User: An arginine on a helix of my target, an HMA domain-containing protein from Moorella, lies against the CDR-H3 loop of an antibody Fv.

The target sequence: MSWYSQQARGCLQRQLQNLQYGYTSENRQVTMTLIISDMKTDEDCQKIGNTLRNLPGVVSVNIIPGYRRVTVTYNLPQMNLETIGYHITRLGYHYIQKA

The starting Fv: VH: QVQLVESGGGVVRPGRSLRLSCAASGFTFSRYGMNWVRQAPGKGLEWVAYIDDSGSQKYYRDSVKGRFTISRDDSKNTLYLQMNSLRTEDTAVYYCARDETEEGEDGVPDFLFLVWGLGTTVTVSS VL: DIVMTQSPLSLSVTPGEPASISCRSSQSVQTSNGSNYLDWYLQKPGHSPQLLIYLASNRASGVPDRFSGSGSGTEYTLKISRVEAEDVGVYYCMQHLYLPLTFGQGTKLEIK

Folding the sequences together gives this model.
């Protein structure tokens, strides 16, 4: 049970919550992974992480620097992936959605 | 000096196409994202589309998705808007605007639309 | 889409008198660290828009200090301490926190 508790494990728990409803609701949390190949330094990770965490409706941001990945959890419809990607783009970084 | 000049506007019937151009000078075009903003006669400003510096990221307002394509040719310092399947509600003055990006700490953008073009008029009528 | 609502939609001001324009967003355009993604533009008659105020309260280069901006969250204000004839035009607020980027409907300022 401990791995289901504590919000540091929120990605898995949020996925289970979405499965519990069985279909899309109007207000739901979504977790998406973006690959940012030009996120190379600790400064890059800080800029991206700080910017995204401060956006309304962004619940959590997990950065895996070695794989150039950012996993973001956000609330629909308050926030959306297009807006998140836009803020990354304006910081000067380029991303690909993980399929 | 820094300048943006739009061209390619005109009068067309609904369903037709137009291609707008925005010629940039006085700055390193390839280092900036670009936007199109339009203004219908007697109305307010409306954002249309964005393209990043690399040309790989493009965003559109919903009412033009699938009909308009933003693009750029950095070798010609030119931004484009290809407008297909034009409708009367697309009638407007179209401005290009340079997307300002802060290169400072915290990554917070300071500016957005500091540099604007002169505008080109598109009229879509039967 | 974030709706930006300006009031008043027009105002007529005697030269030398103050003016105040408000802008309300349908949801907060402020980040949790306090940055306000709200800018003000002036479009003078026959001209392209020009930036006046960025990030709610910062004057763009060359903008007179009689222009000031304030606000946070969903409510923002542009003030002109003493209106001059050159201030005539349409004022727009714009939010750039969310796509699509959205403008207010505009406030026309005229001289009495």
């Amino acid at each position: 049970m401990s791995w289901y508790s504590q919000q540091a494990r929120g990605c898995l728990q949020r996925q289970l919550q979405n499965l519990q409803y069985g279909y899309t609701s109007e207000n739901r949390q979504v977790t998406m992974t973006l690959i940012i190949s030009d996120m190379k330094t600790d400064e890059d990770c800080q800029k991206i992480g700080n910017t995204l965490r401060n956006l309304p409706g962004v619940v959590s941001v997990n950065i895996i620097p070695g794989y150039r990945r950012v996993t973001v959890t956000y609330n629909l419809p308050q926030m959306n992936l297009e807006t998140i990607g836009y803020h990354i783009t304006r910081l000067g970084y380029h991303y690909i959605q993980k399929a | 000096q820094v300048q943006l000049v739009e061209s390619g506007g005109g009068v067309v019937r609904p369903g037709r196409s137009l291609r707008l151009s925005c010629a940039a000078s006085g700055f390193t075009f390839s280092r900036y994202g670009m936007n199109w903003v339009r203004q219908a006669p007697g109305k307010g400003l409306e954002w249309v589309a964005y393209i990043d510096d690399s040309g790989s990221q493009k965003y559109y307002r919903d009412s033009v998705k699938g009909r308009f394509t933003i693009s750029r040719d950095d070798s010609k310092n030119t931004l484009y808007l290809q407008m297909n399947s034009l409708r009367t509600e697309d009638t407007a003055v179209y401005y290009c605007a340079r997307d300002e990006t802060e290169e400072g700490e915290d990554g917070v953008p300071d500016f957005l639309f500091l540099v604007w073009g002169l505008g080109t008029t598109v009229t879509v009528s039967s | 889409d974030i709706v930006m609502t300006q009031s008043p939609l027009s105002l007529s001001v005697t030269p030398g008198e103050p003016a105040s324009i408000s802008c309300r967003s349908s949801q907060s355009v402020q980040t949790s660290n306090g940055s306000n993604y709200l800018d003000w533009y002036l479009q003078k008659p026959g001209h392209s828009p020009q930036l006046l105020i960025y990030l709610a309260s910062n004057r763009a280069s060359g903008v007179p200090d009689r222009f000031s901006g304030s606000g946070s969250g969903t409510e923002y204000t542009l003030k002109i301490s003493r209106v001059e004839a050159e201030d005539v035009g349409v004022y727009y607020c714009m939010q750039h926190l969310y796509l699509p980027l959205t403008f207010g409907q505009g406030t026309k300022l005229e001289i009495k």

How should I read the comparisons between mutants?

Expert: Every structure and binding outcome here is computed, not measured. Each mutant is compared with the parent sequence, meaning the best design so far. Antibody residues carry HC or LC, for heavy or light chain, and are numbered sequentially along each chain. Residues without a prefix, like that arginine, R90, belong to the target.

User: LC T31 in CDR-L1 rests against N54. Does LC T31→S cost us anything in predicted binding?

Expert: Yes, a great deal of predicted binding is lost, and the mutant has no reliable placement on the target. Serine keeps the hydroxyl but lacks threonine's methyl group, which may help hold the loop against N54.

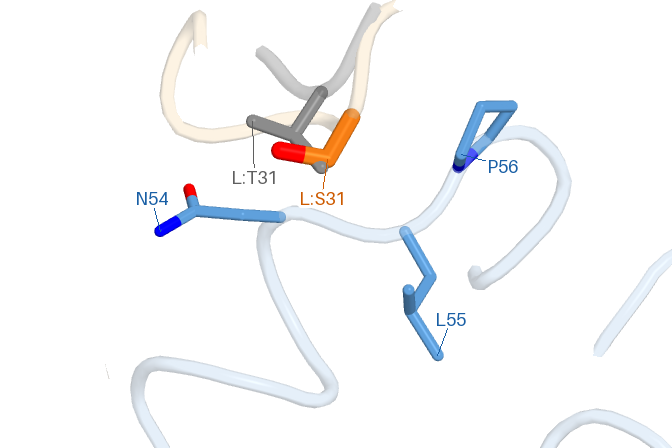
LC T31→S is overlaid on the parent's pose, with the old side chain gray, the new one orange and target N54, L55 and P56 blue. Each close-up shows one of several predicted models, with close polar atoms joined by dashes; some don't hold up in repeat predictions, and the text doesn't count them.

User: LC N33 also touches N54. True or false: LC N33→L would boost predicted affinity.

Expert: False; predicted affinity stays level, so the parent sequence stands. Leucine still meets N54, suggesting that the amide is dispensable. Elsewhere, hydrogen bonds form from HC Y50 to T89 and from HC D99 to Y86, while HC Y59 loses its bond to the Y86 backbone.

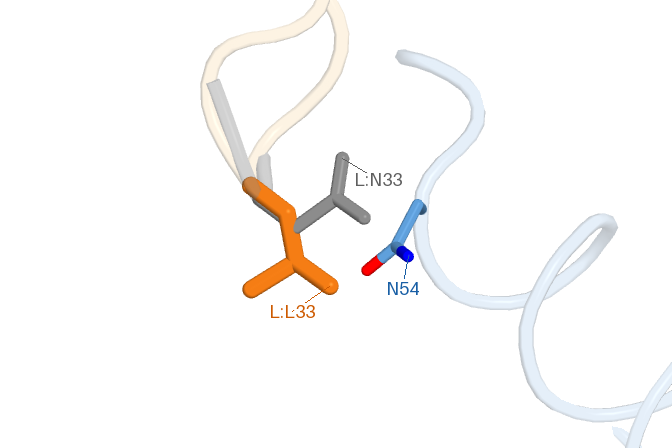
LC N33→L is shown beside target N54.

User: At that same spot beside N54, is the LC N33→Y mutant predicted to be a stronger binder?

Expert: No, it's predicted to be far weaker, and no trustworthy complex emerges. Since asparagine and leucine both fit, the aromatic ring is probably too large.

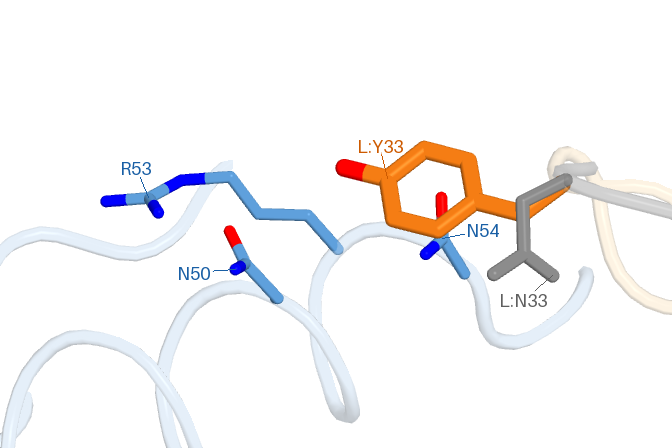
LC N33→Y is overlaid on the parent's pose near target N50, R53 and N54.

User: LC L97 in CDR-L3 leans on P56, and its backbone hydrogen-bonds to H87. Does LC L97→F cost any modelled binding?

Expert: Yes, modelled binding falls sharply, and the docking becomes uncertain. Phenylalanine is hydrophobic too, but its rigid ring may crowd P56 and pull the backbone away from H87.

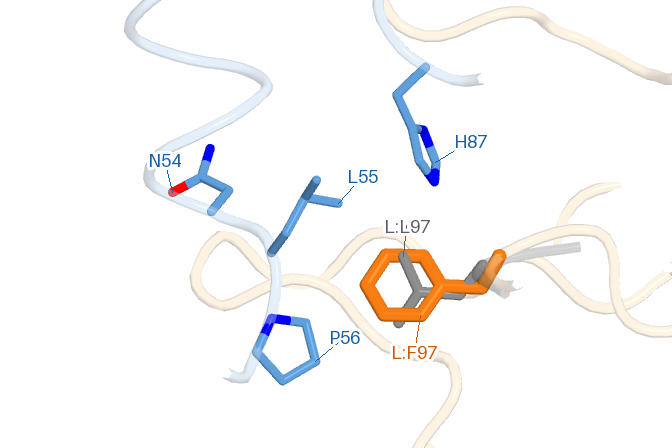
LC L97→F is shown with target N54, L55, P56 and H87.

User: LC Y98 lies against P56 and M79. True or false: LC Y98→F would raise computed affinity.

Expert: True, computed affinity goes up, and this mutant becomes the parent sequence. The ring keeps both partners, and these nonpolar loop residues plausibly prefer it without a hydroxyl. HC D53 also settles against H94. The bonds from HC Y50 to T89 and HC D99 to Y86 appear too, though they bring no gain with LC N33→L.

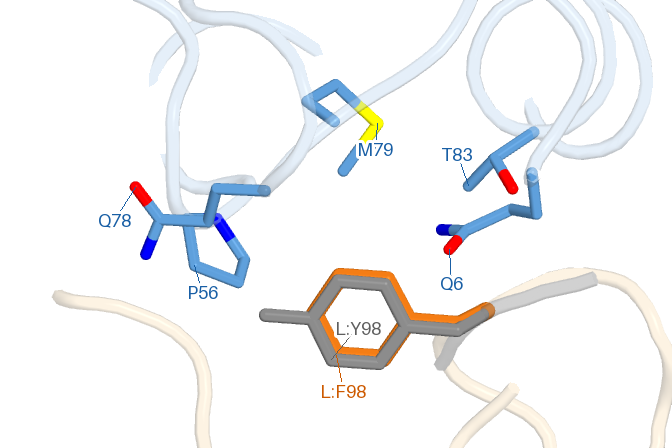
LC Y98→F is shown near target P56, Q78, M79 and T83, with the old binder laid onto the new pose.

User: LC L99 touches E82, T83 and Y86, with a backbone hydrogen bond to T83. Is LC L99→T expected to bind more strongly?

Expert: No, it's expected to be weaker. Threonine keeps the E82 and T83 contacts but no longer reaches Y86, and the heavy chain's newly gained contacts disappear. Leucine's longer nonpolar side chain seems necessary to cover the Y86 ring.

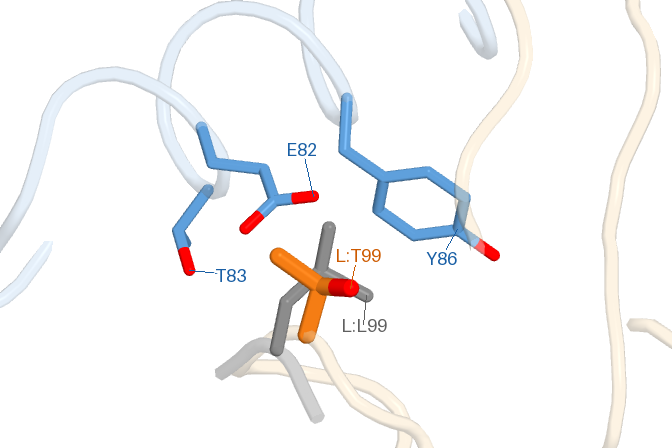
LC L99→T is shown with target E82, T83 and Y86.

User: HC Q57 in CDR-H2 sits against T89 and Y95, hydrogen-bonding to the backbone and side chain of Y95. Does HC Q57→L cost us predicted binding?

Expert: Yes, predicted binding drops. Leucine touches both residues but cannot make those hydrogen bonds, which is the likely cause. CDR-H3 also loses contacts with R90 and K47, although LC H96 gains a bond to R90.

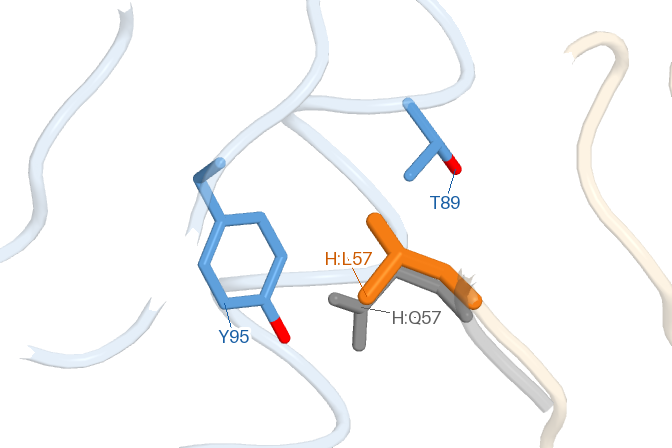
HC Q57→L is shown with target T89 and Y95.

User: LC L101 in CDR-L3 presses on Y86. True or false: LC L101→V would improve modelled affinity.

Expert: False; modelled affinity goes down steeply, with no dependable binding arrangement. Valine is shorter and branches closer to the backbone, so it may leave a gap beside Y86.

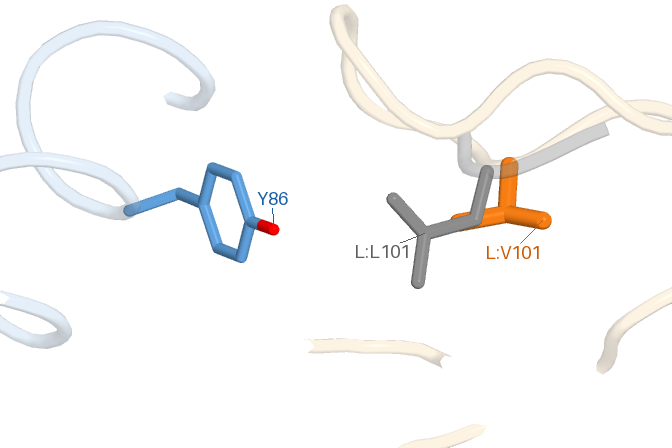
LC L101→V is shown beside target Y86.

User: Back to HC Q57 and its hydrogen bonds with Y95. Is HC Q57→E a stronger binder in the predictions?

Expert: No, it's predicted to be weaker. Glutamate has nearly the same shape and still touches T89 and Y95, yet the bonds vanish. Neither glutamate nor leucine has a side-chain hydrogen-bond donor, so glutamine's amide is probably what this target strand needs.

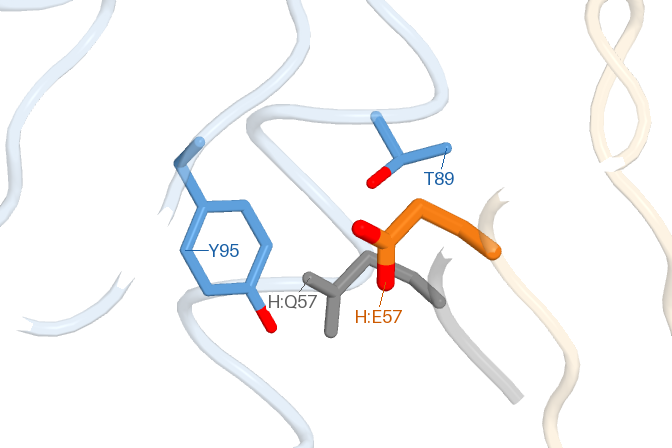
HC Q57→E is shown with target T89 and Y95.

User: HC D52 in CDR-H2 contacts T89. Does HC D52→N cost anything in computed binding?

Expert: No cost; computed binding holds, and the parent sequence is unchanged. Asparagine keeps the T89 contact, though HC D53 eases off H94. The negative charge appears unimportant here.

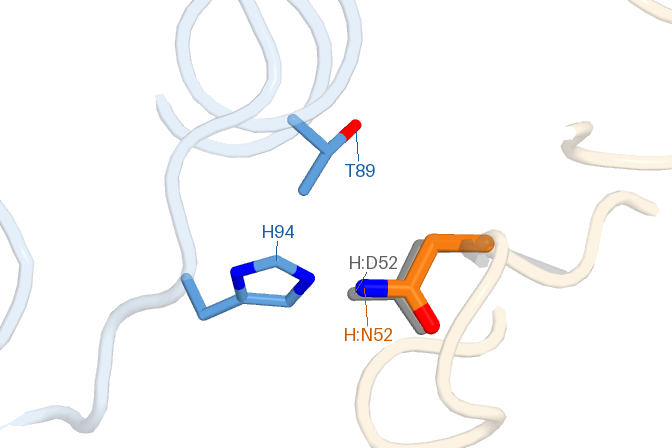
HC D52→N is shown with target T89 and H94.

User: HC D110 in CDR-H3 has no consistent contact with the target. True or false: HC D110→P would boost predicted affinity.

Expert: True, predicted affinity rises, and the mutation joins LC Y98→F in the parent sequence. Proline has no consistent contact either, but LC H96 gains a hydrogen bond to R90 while HC E103 loses a salt bridge to K47. The effect looks indirect: proline may restrict the loop to a useful shape, or removing the charge may help.

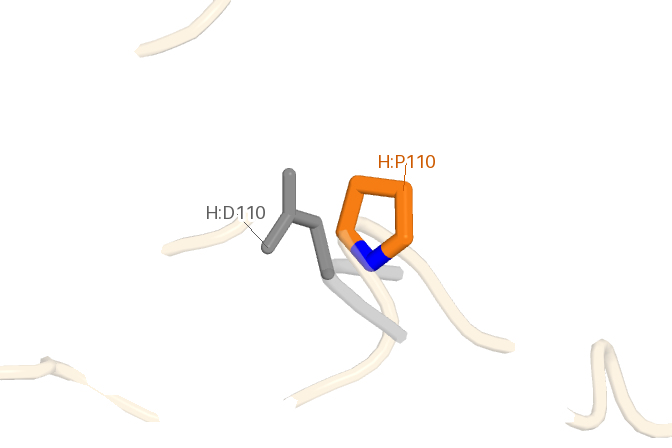
HC D110→P is shown with no target residue close enough to draw.

User: HC S54 in CDR-H2 only grazes H94. Is the HC S54→D mutant modelled as a stronger binder?

Expert: No, it's modelled as much weaker. Aspartate sits more firmly against H94, but the antibody shifts, losing the hydrogen bonds from HC D99 to Y86 and from the HC F111 backbone to R90. A larger, charged side chain near HC D52 and HC D53 may strain an already acidic loop.

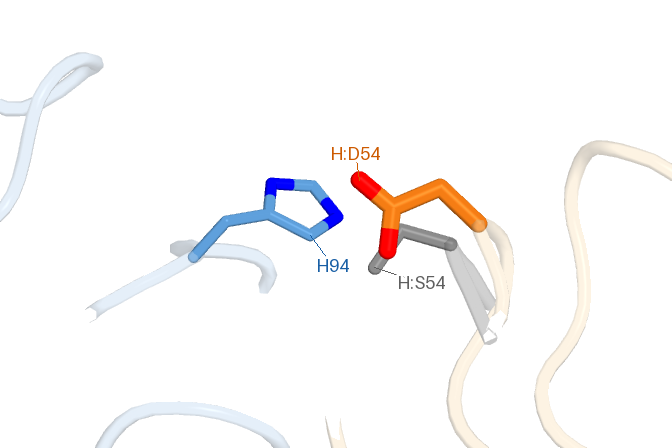
HC S54→D is shown beside target H94.

User: HC L112 in CDR-H3 lies against R90. Does HC L112→P cost us any predicted binding?

Expert: No, it gains predicted binding and is carried into the parent sequence. Proline only brushes Y86 and R90, while HC D99 now nestles against R90, its salt-bridge partner. A stiffer loop may position that aspartate better, outweighing the lost leucine contact.

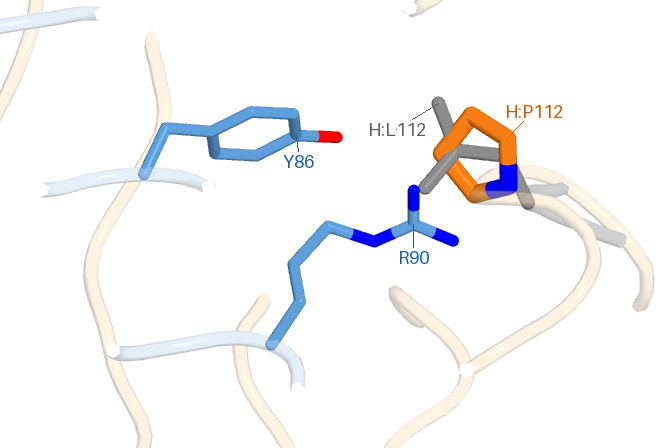
HC L112→P is shown with target Y86 and R90.

User: LC S32 in CDR-L1 hydrogen-bonds to N54 through both backbone and side chain. True or false: LC S32→Y would lift expected affinity.

Expert: False; expected affinity stays level, so serine remains. Tyrosine keeps the backbone bond, spreads over N54, L55 and P56, and bonds to the G57 backbone. However, the side-chain bond to N54 goes, and HC D99 fits less closely against R90. The gains and losses may simply cancel.

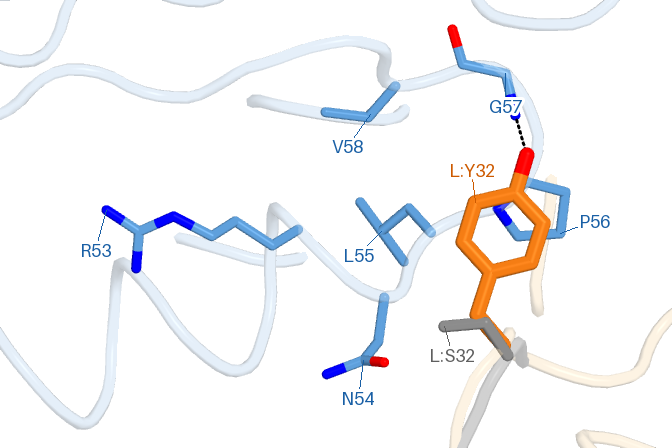
LC S32→Y is shown with target R53 through V58.

User: LC F98 rests on P56 and M79. Is LC F98→V computed to be a stronger binder?

Expert: No, it's computed to bind about as well, and phenylalanine stays. Valine lightly touches P56, Q78, M79, N80 and T83, and HC T101 comes against R90. The ring therefore seems optional, which fits the idea that tyrosine's drawback is its hydroxyl.

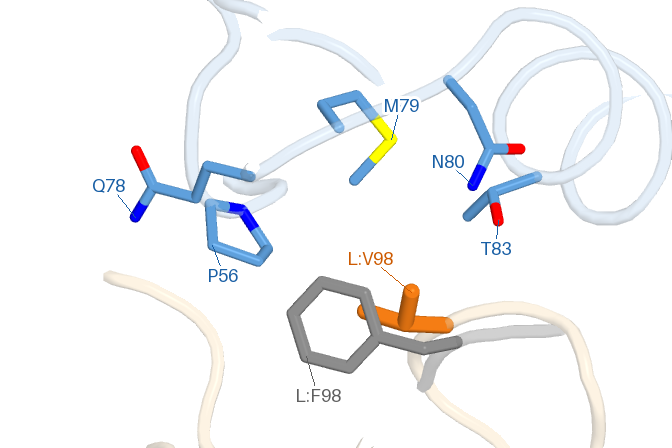
LC F98→V is shown with target P56, Q78, M79, N80 and T83.

User: LC L99 still meets E82, T83 and Y86. Does LC L99→R cost anything in modelled binding?

Expert: Yes, the modelled loss is large, and the antibody finds no convincing position. Arginine could in principle pair with E82, but its length and charge probably suit the space beside Y86 poorly. Like threonine, it replaces a hydrophobic side chain with a polar one.

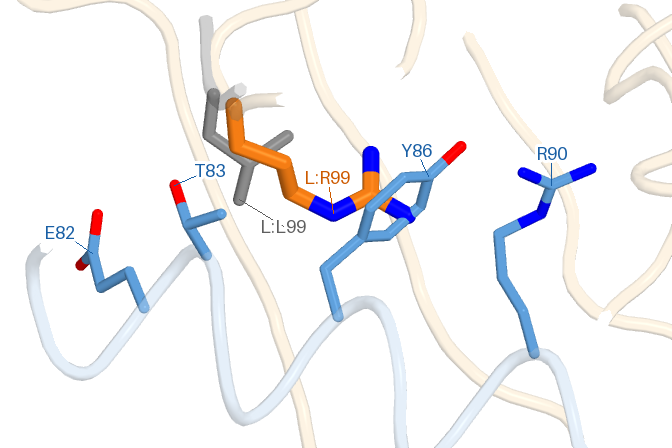
LC L99→R is overlaid on the parent's pose near target E82, T83, Y86 and R90.

User: In the current parent sequence, HC S54 rests against H94. True or false: HC S54→G would boost predicted affinity.

Expert: False; predicted affinity is about the same, and serine is kept. Glycine makes no lasting target contact, so touching H94 from here apparently adds little. Given the aspartate result, being small and uncharged seems to matter more.

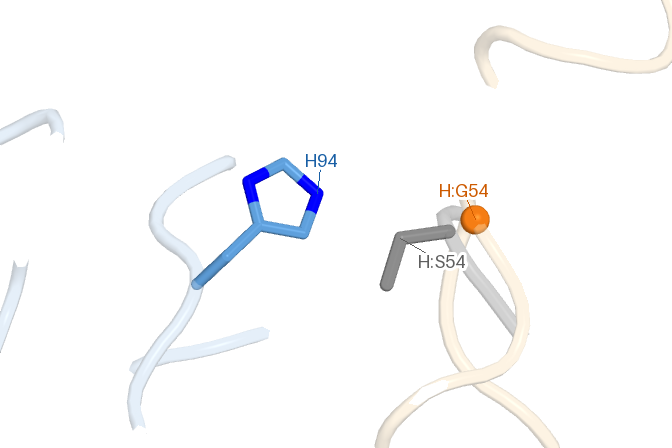
HC S54→G is shown beside target H94.

User: Which design comes out best overall?

Expert: The one carrying LC Y98→F, HC D110→P and HC L112→P. It is predicted to bind far better than the starting Fv, with a confidently modelled interface.

Its sequence: VH: QVQLVESGGGVVRPGRSLRLSCAASGFTFSRYGMNWVRQAPGKGLEWVAYIDDSGSQKYYRDSVKGRFTISRDDSKNTLYLQMNSLRTEDTAVYYCARDETEEGEDGVPPFPFLVWGLGTTVTVSS VL: DIVMTQSPLSLSVTPGEPASISCRSSQSVQTSNGSNYLDWYLQKPGHSPQLLIYLASNRASGVPDRFSGSGSGTEYTLKISRVEAEDVGVYYCMQHLFLPLTFGQGTKLEIK

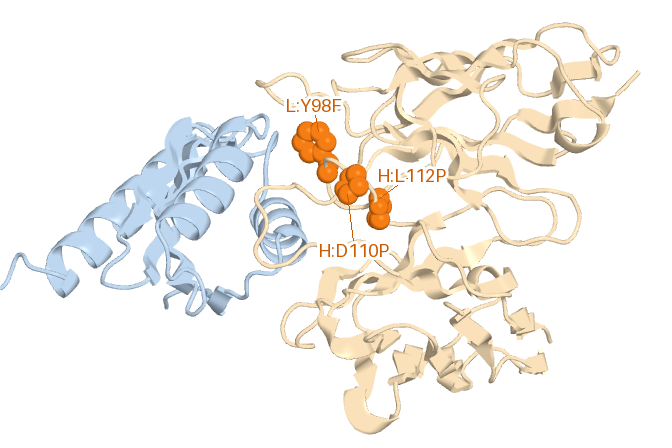
The final complex shows the target in pale blue and the binder in pale orange, with side chains that differ from the start as orange spheres.

User: What does this target want from a binder?

Expert: The predictions favor a close fit around the helix bearing Y86 and R90. Leucines at LC 99 and LC 101 cover Y86, alongside HC Y50 and HC Y59. R90 takes a salt bridge from HC D99 and hydrogen bonds from LC H96 and the HC F111 backbone. Prolines at HC 110 and HC 112 are favored, probably for shaping that loop.

Around this core, the predictions favor glutamine at HC 57 for bonding to Y95, leucine at LC 97 against P56, a nonpolar side chain at LC 98 and threonine at LC 31. There is some latitude at LC 32 and HC 52, while HC 54 does best small and neutral.

They argue against aromatic bulk at LC 33 or LC 97, shortening the leucines beside Y86, arginine at LC 99, and acidic residues at HC 54 or HC 57. Even a conservative swap can be costly in these models, and extra contacts alone do not ensure better predicted binding.